# Swaps in a nanobody against a Clostridium transcriptional regulator

The target is a BlaI/MecI/CopY family transcriptional regulator from Clostridium.

Target sequence: MMDLKKLPQTELEVMNLIWSNEETLSTNQVAEIITLQKGWKAGTTATLLKRLIKKDFLSAEKRGKQFYYFPKVEEKEYKSLETKEFLKNIHGNSLTSLVSMLHDTKDILSDEDLEKLDRMIKNR

Starting nanobody, numbered sequentially along the chain: QLQLVESGGGLVQAGGSMRLSCAASGSSSNYATGWHRQAPGKQRELVAAITEGRTFYDDSVKGRFTISRDNTKNTVYLQMNSLKVEDTAVYYCARVEFLRDYEAYWGQGTQVTVSS

The predicted pose of the binder on its target:
């Protein structure tokens, strides 16, 4: 299994676009949406796609004259890795530390979020 | 050369609906159009986009907003349903043209105000 690494924010934004779409995107489609989202030039998008392929986050398939991109790392898999690393590196594997910080930090948890969490705990 | 004119903004009560229009003058091919919004004190954010064959939505509006295109009128629409006070913002349309090195062209914006 490849050793997954945390992505720079720019590369993560490309992956988020790809993960959010059920249908496969071409290079032009990725570039168009990224330009609308971030204002980056098409060359930047092409560079980021190449980096993601090199990191084994994406594969590319040529269909006719266009390349289409497929995730090799699924969103759930990446989120699980990031969450485990964050808990380990920032909170010392302390779930109490993580939950306390979420509770104590302004504007992270709404009253509705707290009610949902309470119901989940009581209904176990 | 390429000019975008937004219309359709105004005041609406929460729970209501509104349709924005972005009419373009000039011609281009292989373009994408996005609707962005900027609330006071916040950065401009992409809300919805339409490309050839694909639509994209920000999670905050998914299921409530619909982007569509009428190529005969060179116009892109944003249908906004179930409006919330937090949807209050200036809405801008932008287009990206393939033949212009993906340069983005912006309209002047239209105010949408959602009252409770």
């Amino acid at each position: 299994m490849m050793d997954l690494k945390k992505l720079p924010q720019t590369e993560l934004e490309v992956m988020n676009l790809i993960w959010s779409n059920e249908e496969t995107l071409s290079t032009n489609q990725v570039a168009e949406i990224i330009t609308l989202q971030k204002g980056w030039k098409a060359g930047t998008t092409a560079t980021l796609l190449k980096r993601l392929i090199k990191k084994d986050f994406l594969s590319a398939e040529k269909r006719g004259k266009q390349f289409y991109y497929f995730p090799k790392v699924e969103e759930k898999e990446y989120k699980s890795l990031e969450t485990k690393e964050f808990l380990k590196n920032i909170h010392g594997n302390s779930l109490t530390s993580l939950v306390s910080m979420l509770h104590d930090t302004k504007d992270i948890l709404s009253d509705e979020d707290l009610e949902k969490l309470d119901r989940m705990i009581k209904n176990r | 050369q390429l000019q975008l004119v937004e219309s359709g903004g105004g005041l609406v009560q929460a729970g209501g609906s509104m349709r924005l229009s972005c009419a373009a003058s000039g011609s281009s091919s292989n373009y994408a159009t996005g609707w962005h919004r900027q609330a006071p004190g916040k950065q401009r954010e992409l809300v919805a986009a339409i490309t050839e064959g694909r639509t994209f939505y920000d999670d905050s509006v998914k299921g409530r907003f619909t982007i569509s295109r009428d190529n005969t009128k060179n116009t892109v629409y944003l249908q906004m349903n179930s409006l919330k006070v937090e949807d209050t913002a200036v809405y801008y349309c932008a287009r990206v043209e393939f033949l212009r090195d993906y340069e983005a062209y912006w309209g002047q914006g239209t105010q949408v105000t959602v009252s409770s």

Every structure and outcome here is a model's prediction, and none comes from an experiment.

## 1. G34S

Problem: Assess whether the binder swap G34S damages binding to the target.

Solution: It does; predicted binding suffers. Binder G34, in CDR1, just grazes target L36, and with serine there the complex cannot be modelled reliably. Glycine has no side chain, so even a small polar addition may crowd the leucine. The starting design remains the parent, the best design so far.

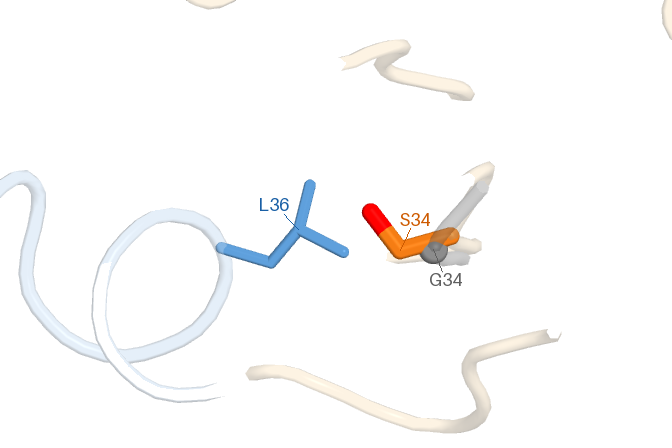
G34S beside target L36, with the old residue in gray, the new one in orange and the target in blue. Each close-up shows one of several predicted models, with close polar atoms joined by dashes; the text follows the consensus of the predictions, so the two can differ.

## 2. F56T

Problem: Does the F56T variant hold on to the target more tightly?

Solution: Seemingly not; its modelled grip loosens. Binder F56, in CDR2, rests against target L17, N21, L25 and I33, a mostly hydrophobic patch. Threonine yields no dependable bound structure, perhaps because it is smaller, more polar or both.

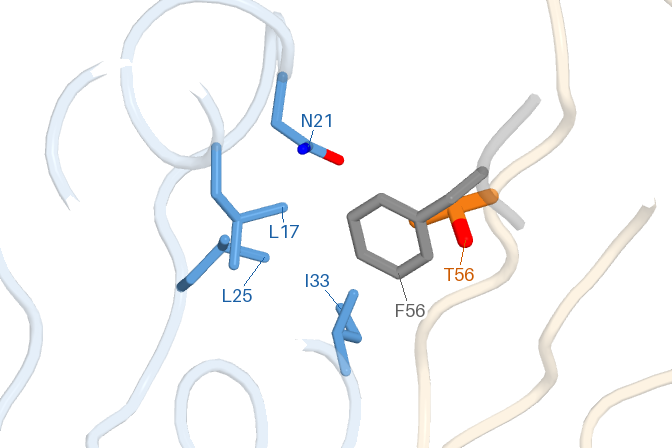
F56T with target L17, N21, L25 and I33.

## 3. G34Y

Problem: What is the expected affinity change for the G34Y variant?

Solution: A large decrease. A bulky ring replaces the glycine that skims target L36, and the binder's placement becomes uncertain. Tyrosine costs more than serine, which suggests a shortage of room.

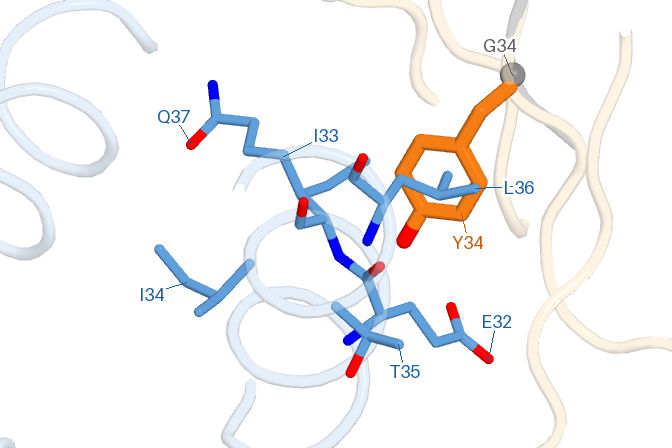
G34Y laid onto the parent's pose, with target E32, I33, I34, T35, L36 and Q37.

## 4. F56V

Problem: Characterise the binding outcome of F56V.

Solution: Predicted binding is essentially unchanged. Valine keeps the contact with target I33 but gives up L17, N21 and L25. It has nearly the shape of threonine, with a methyl in place of the hydroxyl, so hydrophobic character appears to matter more here than size. The parent keeps F56.

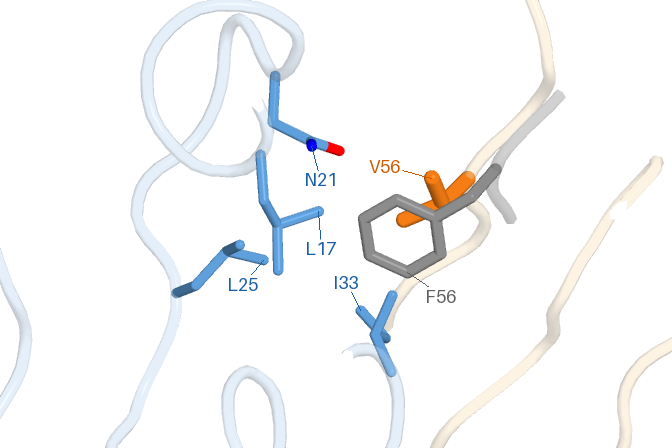
F56V with target L17, N21, L25 and I33.

## 5. E52L

Problem: Assess whether E52L damages binding to the target.

Solution: It does; computed binding suffers. Binder E52, in CDR2, hydrogen-bonds to target Q29 through its backbone, while the leucine variant has no convincing docked arrangement. Leucine could offer the same backbone bond, so this contact does not explain the loss.

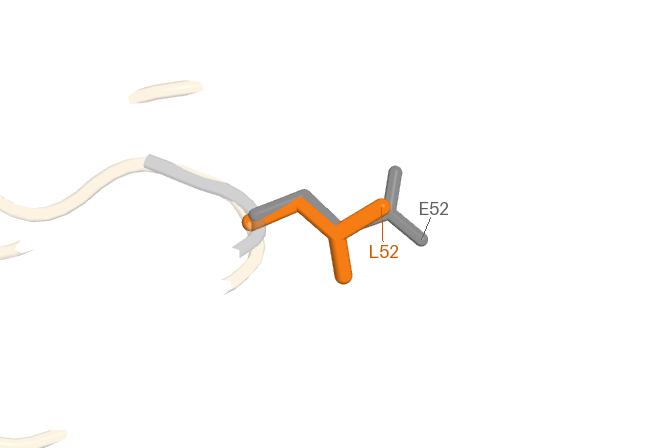
E52L, with no target residue near enough to be drawn.

## 6. F56S

Problem: Does the F56S variant grip the target more tightly?

Solution: Seemingly not; its predicted hold weakens. Serine removes the ring that lies against target L17, N21, L25 and I33, and no trustworthy complex emerges. Both hydroxyl-bearing replacements do worse while valine is tolerated, strengthening the inference that this patch needs a nonpolar partner.

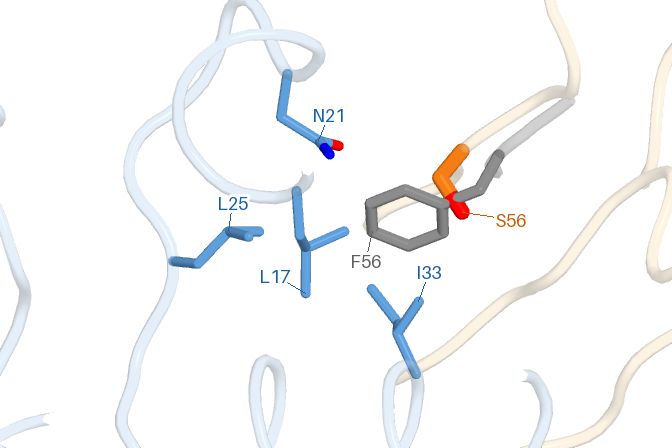
F56S with target L17, N21, L25 and I33.

## 7. R54Q

Problem: What is the expected affinity change for the R54Q variant?

Solution: None to speak of. Binder R54, in CDR2, lies against target E23, forms a salt bridge with it and hydrogen-bonds to the backbone of target T24. Glutamine trades the salt bridge for a hydrogen bond, keeps the other contacts and also touches target L25 and Q29. The positive charge therefore looks dispensable, though the swap is not carried forward.

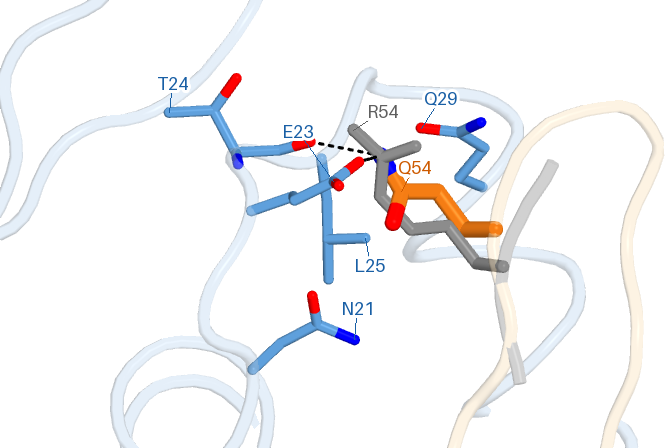
R54Q with target N21, E23, T24, L25 and Q29.

## 8. R54S

Problem: Characterise the binding outcome of R54S.

Solution: Predicted binding improves. Serine hydrogen-bonds to target E23, giving up arginine's salt bridge, its packing and its bond to target T24. Nearby, the backbone of binder T55 gains a hydrogen bond to target N21, while binder F56 loses touch with target N21 and L25.

A short polar side chain may let CDR2 settle differently, and it has less flexibility to lose on binding than arginine or glutamine. R54S joins the parent.

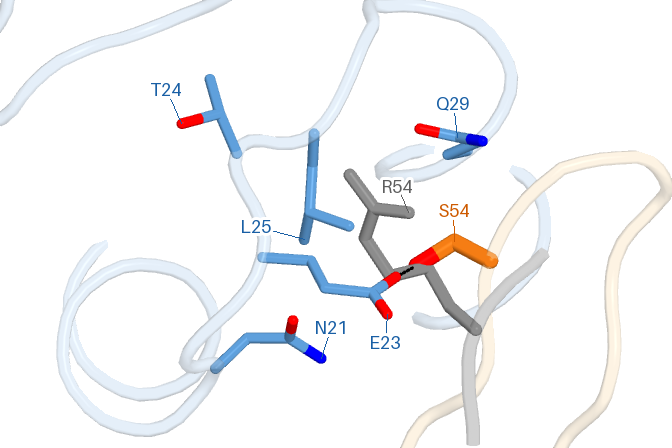
R54S with target N21, E23, T24, L25 and Q29.

## 9. S54D

Problem: Assess whether S54D damages binding to the target.

Solution: It does; predicted binding suffers badly. Binder S54 hydrogen-bonds to target E23, but with aspartate the binder cannot be placed with any assurance. Repulsion between two carboxylates is the likely cause: arginine, glutamine and serine can all donate a hydrogen bond to glutamate, whereas a charged aspartate side chain cannot.

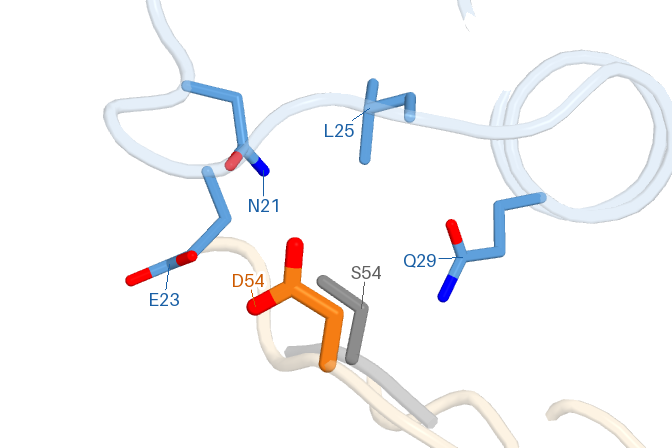
S54D with target N21, E23, L25 and Q29.

## 10. D101R

Problem: Does the D101R variant hold on to the target more tightly?

Solution: Seemingly not; its modelled grip loosens. Neither residue at this CDR3 position makes a lasting target contact, and binder T51 even gains a hydrogen bond to target Q29. The contacts leave the result unexplained, although turning a negative charge positive near target K41 could be unfavorable.

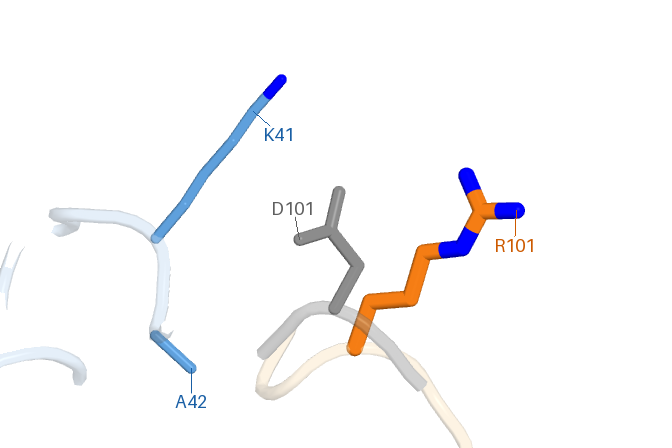
D101R with target K41 and A42.

## 11. G53L

Problem: What is the expected affinity change for the G53L variant?

Solution: A decrease. Glycine and leucine at this CDR2 position both only brush target E23 and Q29, so the contacts offer no explanation. Glycine allows backbone angles that other residues resist, and the loop may depend on that freedom.

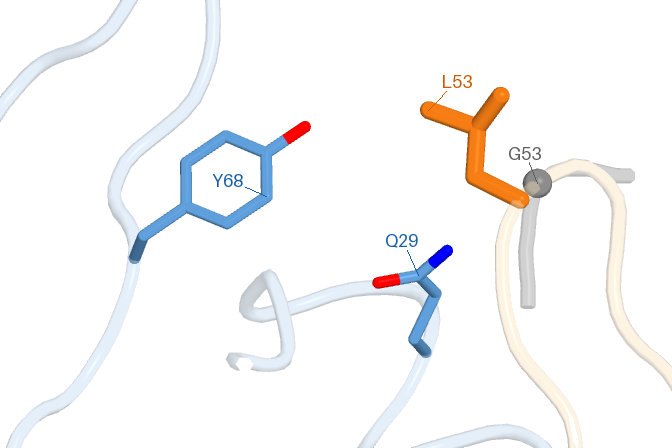
G53L with target Q29 and Y68.

## 12. T55R

Problem: Characterise the binding outcome of T55R.

Solution: Computed binding stays about level. Binder T55 hydrogen-bonds to target N21 through its backbone, and arginine does the same without adding a contact. The side chain seems to matter little, and the parent keeps threonine.

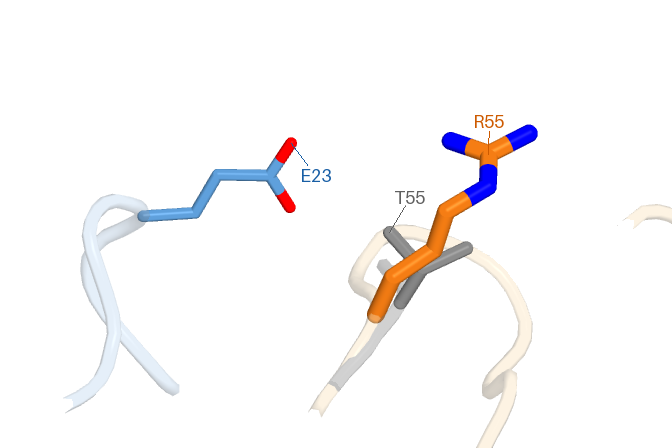
T55R with target E23.

## 13. V96I

Problem: Assess whether V96I damages binding to the target.

Solution: It doesn't; predicted binding improves. Binder V96, in CDR3, sits against T35 and L36 on a target helix. Isoleucine, one carbon larger, keeps both and also reaches target E32. It probably fills the space along this helix face better, since even glutamate offers a nonpolar stretch to lean on. V96I is carried forward.

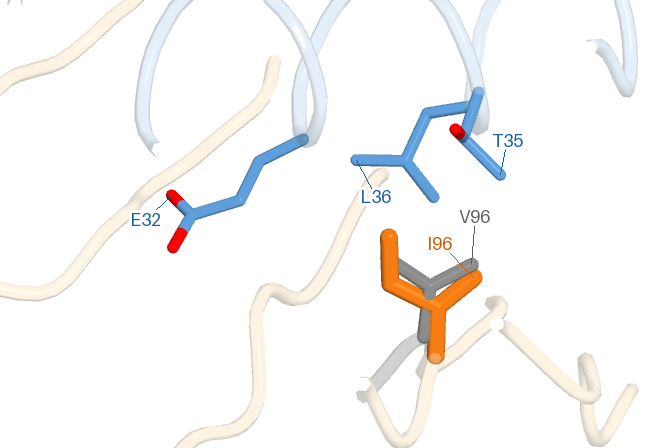
V96I with target E32, T35 and L36.

## 14. I96L

Problem: Does the I96L variant grip the target more tightly?

Solution: Seemingly yes; its predicted hold strengthens. Leucine meets target E32, T35 and L36 just as isoleucine does, so no new partner accounts for the gain. The two are isomers, but leucine branches one carbon farther from the backbone, which may fit the helix more comfortably. The parent now carries S54 and L96.

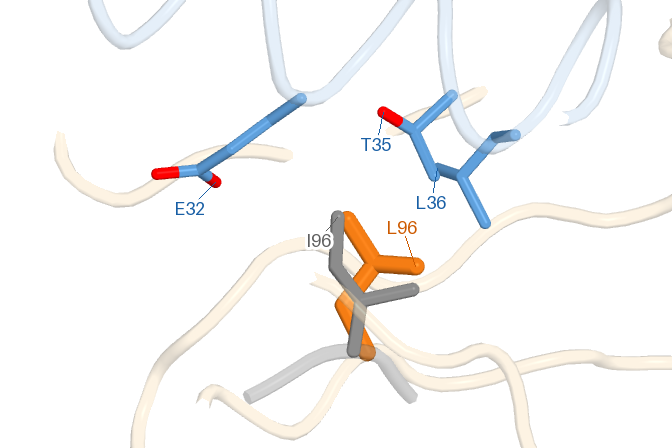
I96L with target E32, T35 and L36.

## 15. Y102G

Problem: What is the expected affinity change for the Y102G variant?

Solution: None to speak of. Binder Y102, in CDR3, covers target A31, E32, T35 and A42 and hydrogen-bonds to E32. Glycine merely skims target T35, G39, W40 and K41, and binder A32 loses its backbone hydrogen bond to target E32. The contacts do not show why these losses cost so little; perhaps the loop rearranges to compensate. The parent keeps Y102.

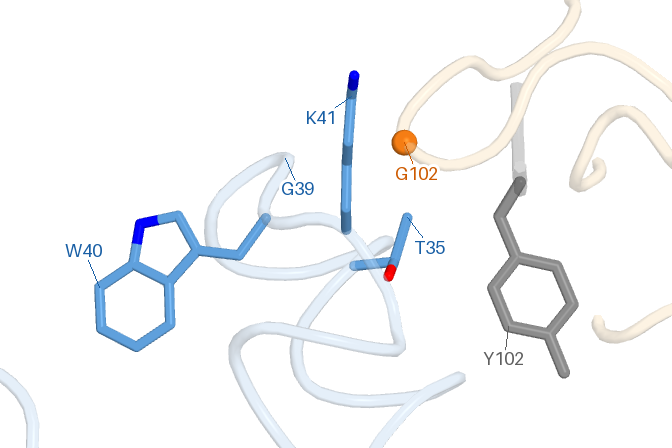
Y102G, with the parent laid onto the variant's pose, beside target T35, G39, W40 and K41.

## 16. D101S

Problem: Characterise the binding outcome of D101S.

Solution: Predicted binding is impaired. In the current parent, binder D101 leans on target K41 and hydrogen-bonds to the backbone of target A42. Serine sustains neither contact, and binder A32 again loses its backbone bond to target E32.

Y102G sheds that same bond without evident cost, which points to the aspartate itself. Since serine and arginine both do worse here, a negative charge near target K41 probably helps.

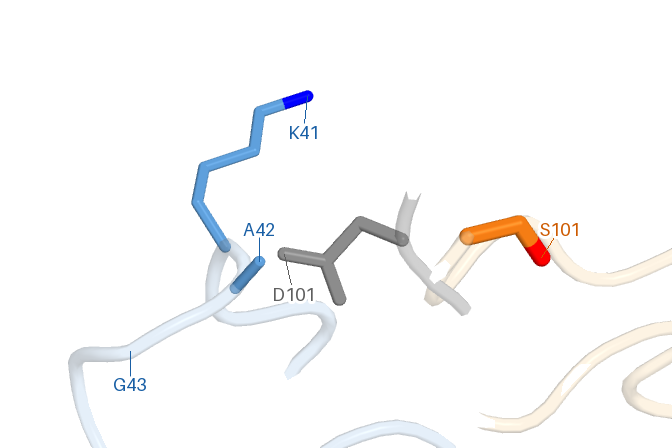
D101S with target K41, A42 and G43.

## 17. A49K

Problem: Assess whether A49K damages binding to the target.

Solution: It does; computed binding suffers severely. Binder A49, in CDR2, makes only glancing contact with target L36, and lysine leaves the bound arrangement in doubt. A long, charged side chain probably finds neither room nor enough water beside that leucine.

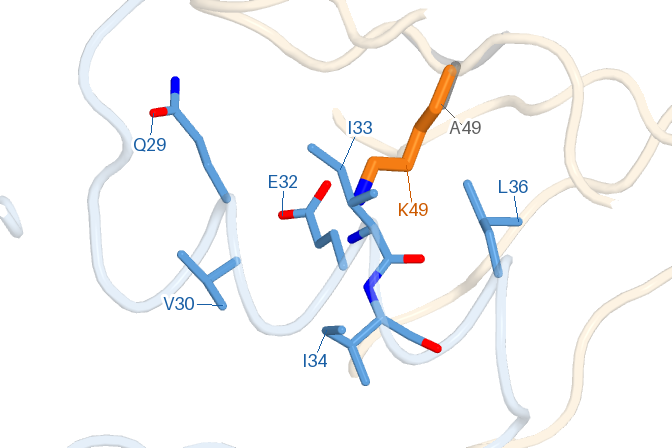
A49K laid onto the parent's pose, with target Q29, V30, E32, I33, I34 and L36.

## 18. G34V

Problem: Does the G34V variant hold on to the target more tightly?

Solution: Seemingly not; its modelled grip loosens greatly. Where glycine lightly meets target L36, valine gives no reliable complex, even though its chemistry should suit a leucine. Polar, aromatic and aliphatic replacements all do worse, the smallest being least harmful, so size is the likely constraint.

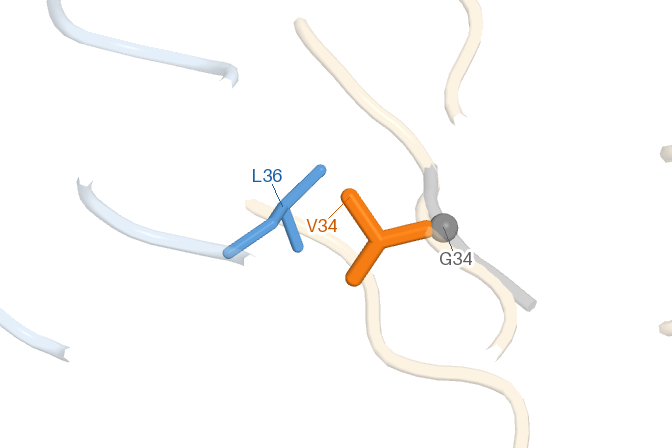
G34V laid onto the parent's pose, with target L36.

## 19. Y102L

Problem: What is the expected affinity change for the Y102L variant?

Solution: Little or none. Leucine preserves tyrosine's packing against target A31, E32, T35 and A42 but drops the hydrogen bond to E32. Elsewhere, binder E52 gains a backbone hydrogen bond to target Q29. As with glycine, the result suggests that neither the ring nor its hydroxyl is essential. The parent stays as it is.

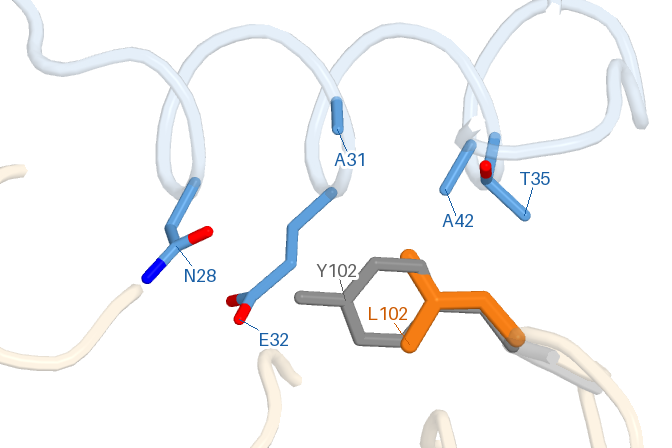
Y102L with target N28, A31, E32, T35 and A42.

## What this target wants from a binder

The best design overall is R54S+V96L relative to the start. It is predicted to bind far better than the starting nanobody, and its interface is modelled with moderate confidence.

Final sequence: QLQLVESGGGLVQAGGSMRLSCAASGSSSNYATGWHRQAPGKQRELVAAITEGSTFYDDSVKGRFTISRDNTKNTVYLQMNSLKVEDTAVYYCARLEFLRDYEAYWGQGTQVTVSS

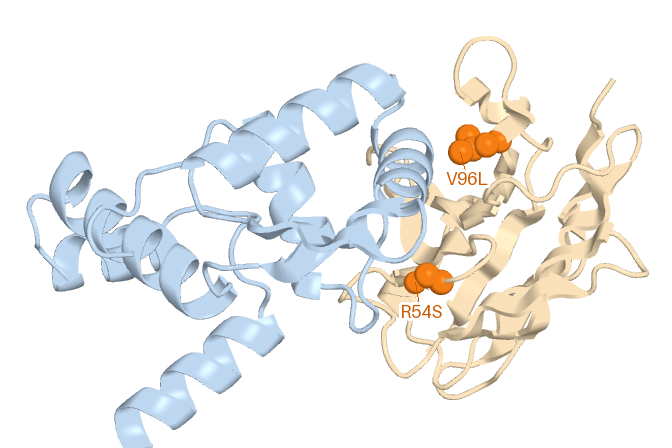
The whole final complex, with the target in pale blue, the binder in pale orange and the side chains changed by R54S+V96L as orange spheres.

The predictions favor nonpolar packing along the target helix that bears E32, I33, T35 and L36. At binder position 96, leucine does best, followed by isoleucine and then valine. Position 56, facing target L17 and I33, calls for a hydrophobic residue such as phenylalanine or valine. Binder A32, H36, L46 and T51 also meet this helix, and binder K62 bonds to the backbone of target S20, but no variant tests their importance.

Among polar contacts, the predictions favor a small hydrogen-bond donor, serine, at binder position 54 opposite target E23, and aspartate at 101 near target K41. They also favor keeping binder E52 and G53, for reasons the contacts do not reveal. Binder positions 55 and 102 tolerate the swaps tried, despite the broad contact that Y102 makes.

The swaps to avoid, by these predictions, put a negative charge at binder position 54, remove it from 101, place a small polar residue at 56, or add bulk at 34 or 49. Binder G34 and A49 hardly contact the target, yet their small size appears to leave the room that target L36 needs.